The target was a bacterial glutathione-dependent peroxiredoxin, an enzyme that reduces peroxides. The site lay mainly on its C-terminal helix and the loop leading into it, and the binder was a 92-residue minibinder that faced this surface with its β-strands.

Target sequence: MIKVGDRLPDGEFRVKNADGTTTDLTTAEYFGGRKVVLVGVPGAFTSTCHNAHIPQFVANAGALQAKGVDRIGVMATNDHHVMKAWSQSLDADGKVDFLADGLGDFTRAIGLEVDMVPGRLGKRCKRFAAVIDDGVVKVLNFEPDGAKGISATGAAAMIEALD

Starting binder sequence: GYRLMPPREGKTQKGKPYTHLLIEYEDDDDPENAHVVADLFVRKLAPNTYRLRLYVGPEIREIILPNVTKEEALKAAEEIMEAYKKYLEENQ

The target's loop presented P144, K148, G149, I150 and S151. Its helix offered the small side chains of A156, A157 and A161 around the acidic E160, and the chain ended in a second acidic residue, D163.

Every mutation was made in the binder, and each mutant was compared with the parent sequence, meaning the best design up to that point. All structures and effects described here came from computation, not from experiment.

## Mutant 1: V36F

Binder V36, on strand 4, only grazed G149, I150 and S151 in the target's loop. Phenylalanine here was predicted to impair binding severely. The ring lay against target I150 and reached Q56, but no longer touched G149 or S151, which suggests that it was too large to settle beside the loop as valine had.

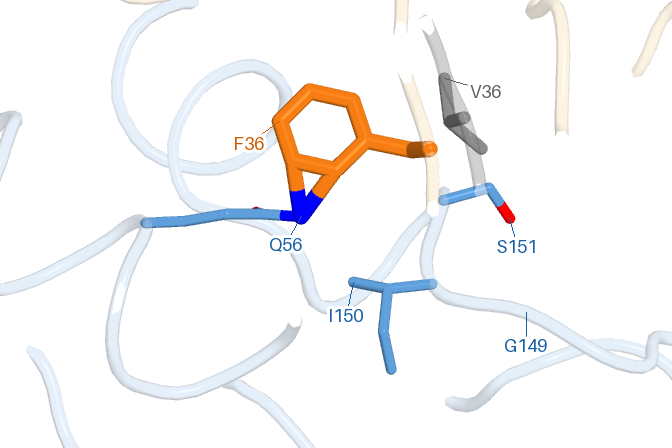
V36F, with the old side chain in gray, the new one in orange, and target Q56, G149, I150 and S151 in blue. The close-ups each come from a single predicted structure, whose polar contacts are dashed; some don't hold up in repeat predictions, and the text doesn't count them.

## Mutant 2: K11L

On strand 2, binder K11 made glancing contact with target V139 and A161. The change to leucine was predicted to be neutral and was not kept. Leucine touched the same residues just as lightly, while binder V36 gained contact with target I150. Position 11 was probably too peripheral for a hydrophobic side chain to bury much surface.

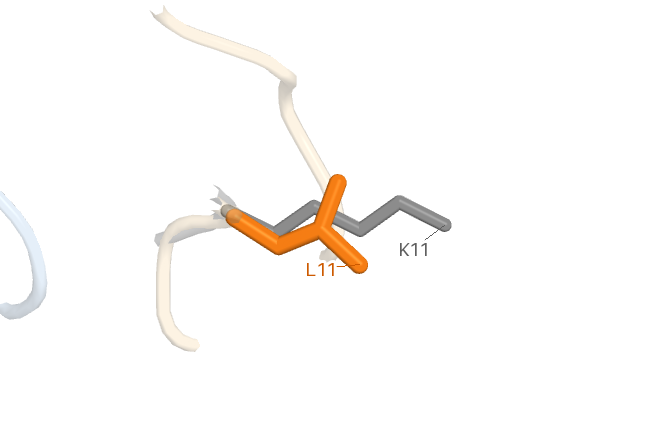
K11L, with no target residue near enough to be drawn.

## Mutant 3: A34H

A34, in a binder loop, rested against target K148. Computed binding went down with histidine in its place. H34 still met K148, and binder E32 and V36 gained contacts with target S47 and I150, respectively. The contacts did not explain the decline, though a bulky polar ring may have suited this spot less well than a methyl group.

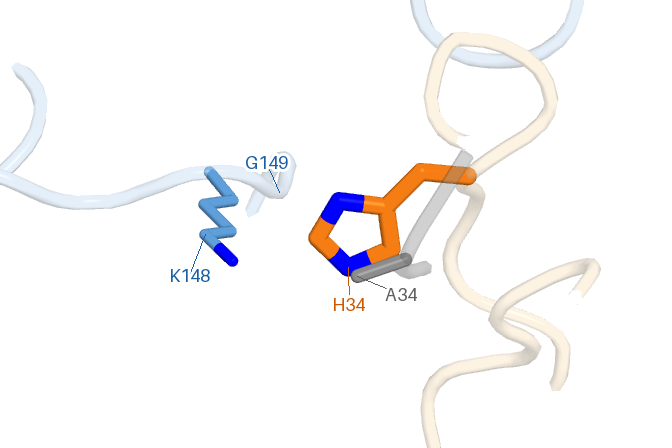
A34H beside target K148 and G149.

## Mutant 4: E32S

Binder E32, in the same loop, had no lasting contact with the target. The serine mutant scored about level with the parent sequence, which was retained. Serine found no partner either, so neither length nor charge seemed to matter much here.

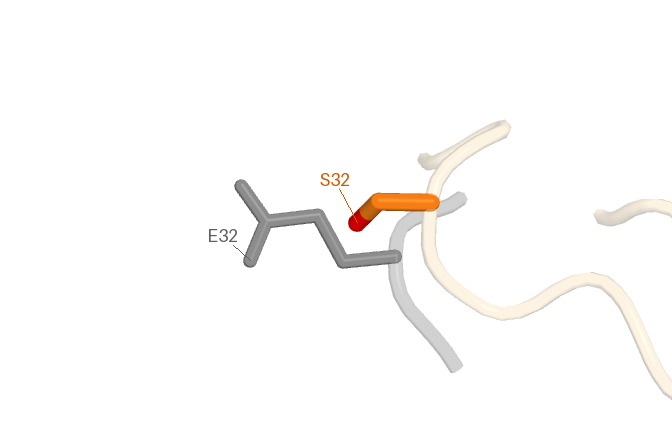
E32S, with no target residue within drawing range.

## Mutant 5: R51Q

From strand 5, binder R51 formed salt bridges with target E160 and D163. Replacing it with glutamine was expected to hurt. The shorter, uncharged side chain only brushed E160, and the likely cost was that it gave up the salt bridges without any compensating gain at the interface.

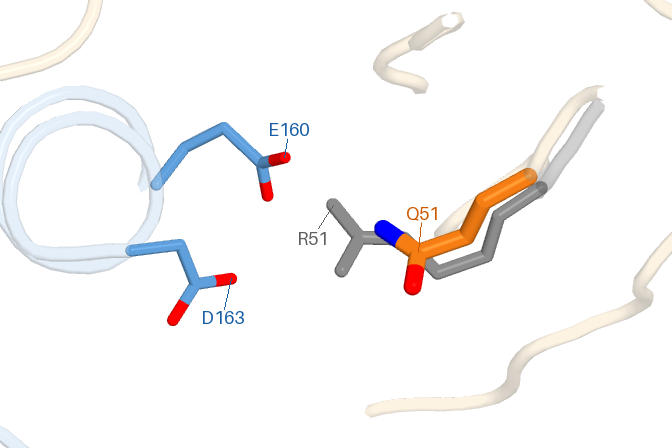
R51Q opposite target E160 and D163.

## Mutant 6: Q13L

The binder's loop residue Q13 hydrogen-bonded to target K35 and to the backbone of L162, against which it also packed. Its own backbone bonded to that of target A161. Leucine was predicted to be strongly deleterious, and the mutant could not be placed reliably on the target. Leucine's side chain cannot form hydrogen bonds, so the mutation plausibly removed a polar anchor at the end of the target's helix.

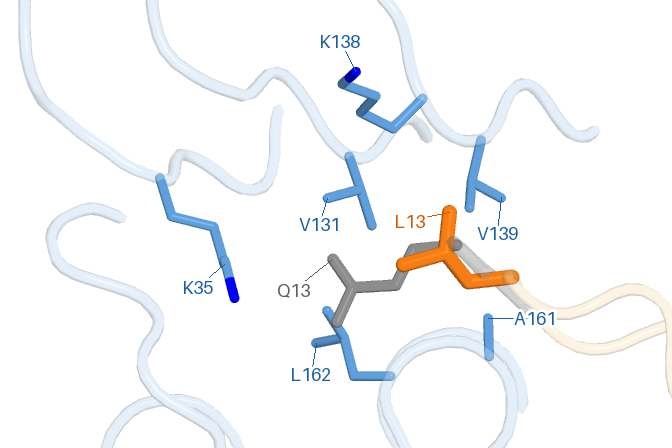
Q13L among target K35, V131, K138, V139, A161 and L162.

## Mutant 7: L22Y

Binder L22, on strand 3, only just reached target S151. Tyrosine was predicted to improve binding, and L22Y entered the parent sequence. The ring packed against S151, while binder E24 gained packing with target K148 and binder V36 with target I150. Binder R8 lost its hydrogen bond to S151, but a closer fit along the target's loop apparently outweighed that loss.

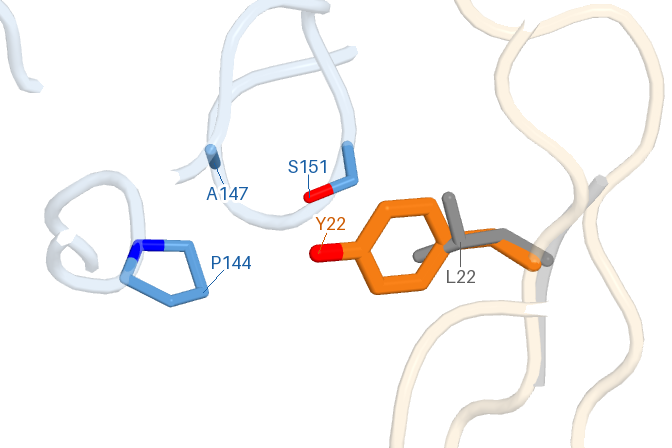
L22Y with target P144, A147 and S151.

## Mutant 8: R43M

In the new parent sequence, R43 on strand 4 formed a salt bridge with target D163. The methionine mutant scored below that parent. M43 merely skimmed target E160, and a new contact between binder R8 and target A152 did not make up the difference. Methionine is long and flexible like arginine, so the missing charge was the probable cause.

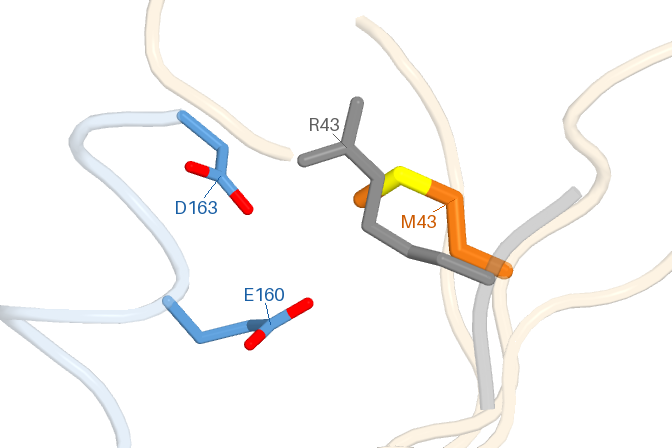
R43M near target E160 and D163.

## Mutant 9: R53Y

Binder R53, on strand 5, paired with target E160 but also lay near the positive charge of target K67. With tyrosine, computed binding went down sharply. Y53 hardly reached E160, and binder Y55 lost its hydrogen bond to that residue, although binder R8 regained its bond to target S151. The polar network around E160 appeared to be worth much more than any relief from repulsion by K67.

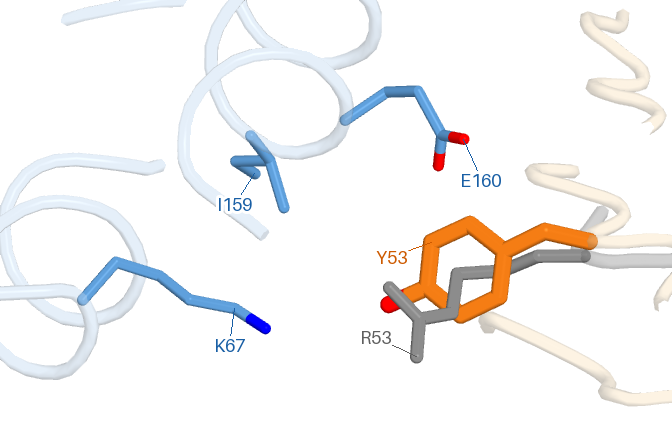
R53Y with target K67, I159 and E160.

## Mutant 10: D39N

On strand 4, binder D39 sat against target A156. Asparagine was predicted to be beneficial, and D39N was carried forward with L22Y. N39 made the same contact, so packing did not account for the gain. An amide is less costly to bury against alanine than a carboxylate of similar shape, and removing a negative charge may also have suited the acidic end of the target.

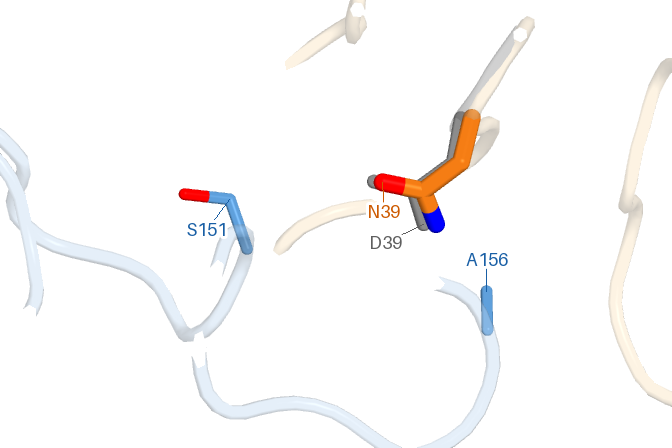
D39N beside target S151 and A156.

## Mutant 11: F41Y

Binder F41, further along strand 4, covered A156, A157 and E160 on the target's helix. Adding a hydroxyl to make tyrosine was expected to hurt considerably. Y41 still packed against A156 and E160, but exchanged its packing on A157 for a hydrogen bond to that residue's backbone. The bond probably could not repay the cost of fitting a polar group into a snug, nonpolar contact.

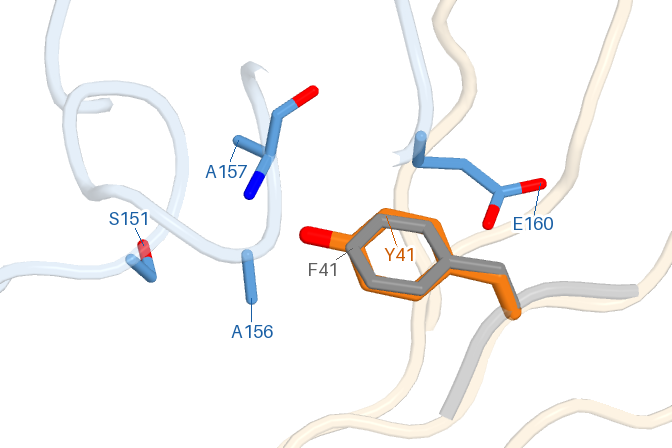
F41Y with target S151, A156, A157 and E160.

## Mutant 12: F41L

The same binder phenylalanine, lying across target A156, A157 and E160, was next changed to leucine. This mutant scored far below the parent sequence. Leucine held only E160. Farther away, binder E24 lost its hydrogen bond to the backbone of target K148, and binder E26 and V36 lost packing with target K148 and S151, respectively. Taken together, the two substitutions suggested that a flat, nonpolar ring was needed here to seat the sheet on the helix.

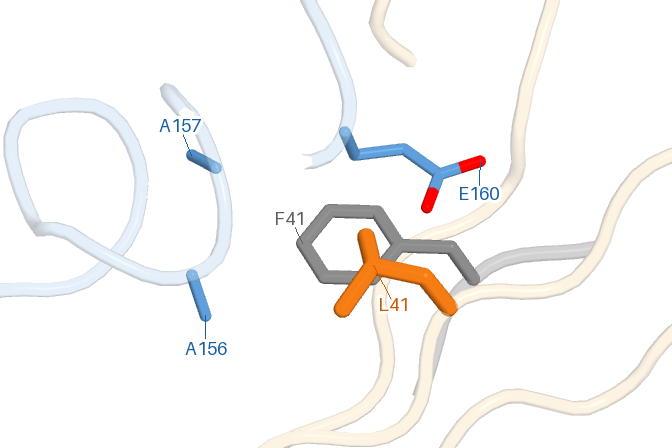
F41L against target A156, A157 and E160.

## Mutant 13: T12I

Binder T12, on strand 2 just before Q13, leaned on target A161. Isoleucine was predicted to impair binding greatly. No dependable model of the complex emerged, so there were no new contacts to interpret. Both residues are β-branched, which left the added bulk or the lost hydroxyl as possible causes.

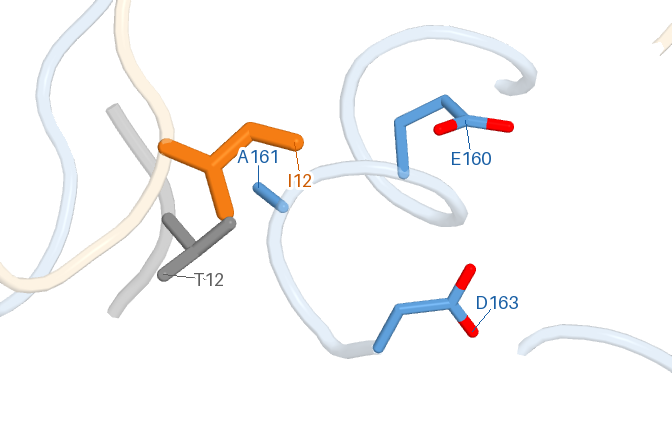
T12I near target E160, A161 and D163.

## Mutant 14: R8V

Binder R8, also on strand 2, packed against target P144, its hydrogen bond to target S151 having gone with L22Y. Computed binding went up with valine, and R8V joined L22Y and D39N in the parent sequence. V8 kept the P144 contact and added none, leaving the reason uncertain. A compact hydrophobic residue that favors strands may have met the proline without the cost of immobilizing a long, charged side chain.

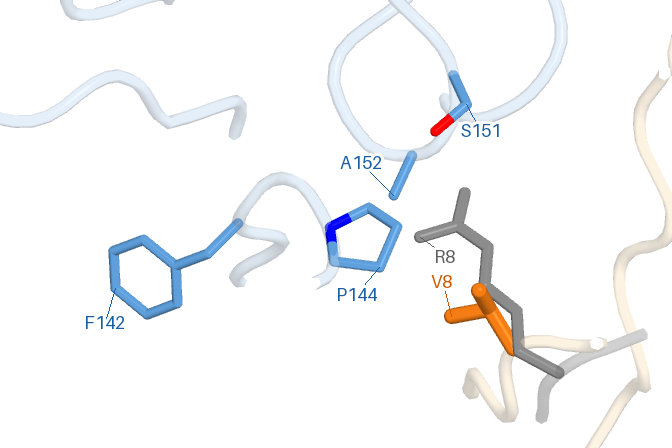
R8V with target F142, P144, S151 and A152.

## Mutant 15: R43Y

Binder R43, still salt-bridged to target D163, was this time replaced by tyrosine. The mutation was predicted to be highly deleterious. Like methionine before it, tyrosine lost the bridge and made only faint contact with target E160. Declines with two differently shaped neutral residues pointed to a need for positive charge at this position.

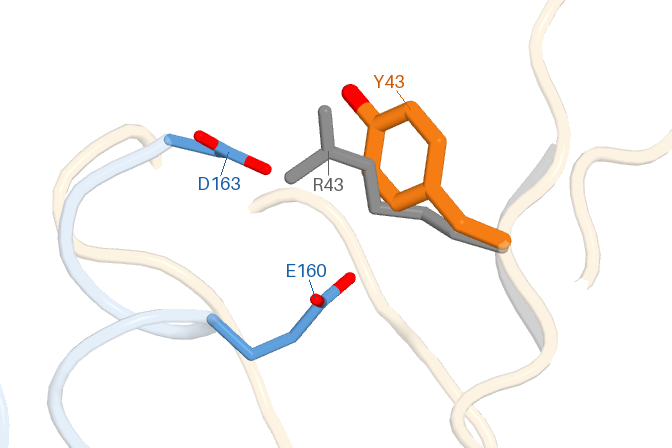
R43Y opposite target E160 and D163.

## Mutant 16: N33I

The binder's loop residue N33 lightly touched target S47 and N51. Isoleucine was expected neither to help nor to hurt, and was not adopted. It packed against both residues, and the backbone of binder P31 gained a hydrogen bond to target K148. However, binder E24 lost its packing on K148 and its bond to that residue's backbone, so gains and losses may have cancelled.

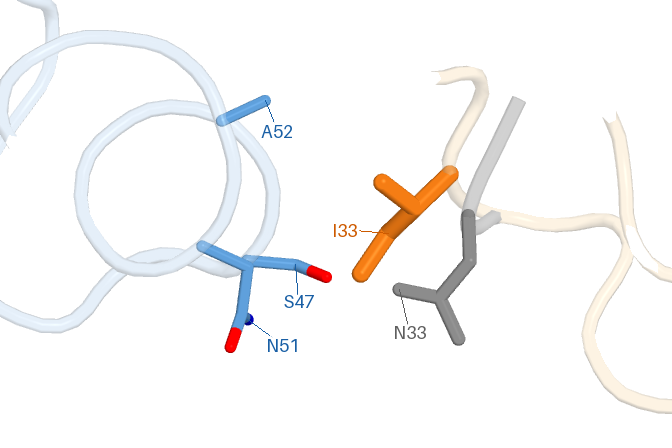
N33I beside target S47, N51 and A52.

## Mutant 17: R51F

Binder R51, which bridged to target E160 and D163, was changed to phenylalanine. Computed binding was essentially unchanged, and arginine stayed. F51 made no persistent target contact, but binder R53 now packed against E160 and was no longer close to target K67. This adjustment, absent with glutamine, may have offset the lost salt bridges and would explain why the two uncharged replacements fared differently.

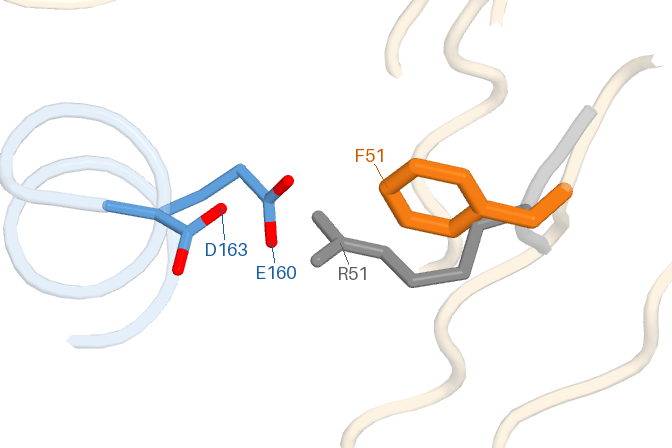
R51F with target E160 and D163.

## What the target wanted from a binder

The best design was R8V+L22Y+D39N. Its predicted binding was far better than that of the starting design, and its interface was modelled with confidence.

Final binder sequence: GYRLMPPVEGKTQKGKPYTHLYIEYEDDDDPENAHVVANLFVRKLAPNTYRLRLYVGPEIREIILPNVTKEEALKAAEEIMEAYKKYLEENQ

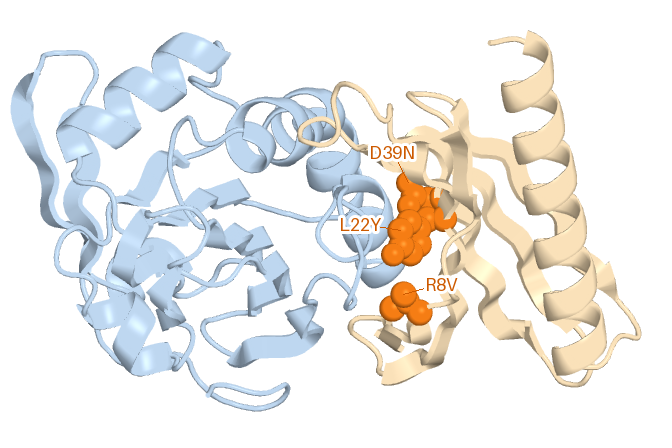
The whole final complex, with the target in pale blue, the binder in pale orange, and the side chains changed by R8V+L22Y+D39N as orange spheres.

Against the alanines of the target's helix, the predictions favored phenylalanine at binder position 41 and a neutral amide over an acid at 39. At the helix's end, they favored keeping binder T12 and the hydrogen-bonding Q13. The acidic target residues E160 and D163 were best met by arginines at binder positions 43 and 53, accompanied by a hydrogen bond from binder Y55. Position 51 was more forgiving, accepting phenylalanine though not glutamine.

Along the target's loop, the predictions favored a compact hydrophobic residue at binder position 8, tyrosine at 22, and small side chains at 34 and 36. Binder E24 and E26 engaged target K148, but like Y55 they were never varied. The substitutions tried at binder positions 11, 32 and 33 made little difference.

The changes to avoid, by these predictions, were rings at binder positions 34 and 36, larger or more hydrophobic replacements at 12 and 13, loss of charge at 43 or 53, and even seemingly conservative substitutes for F41.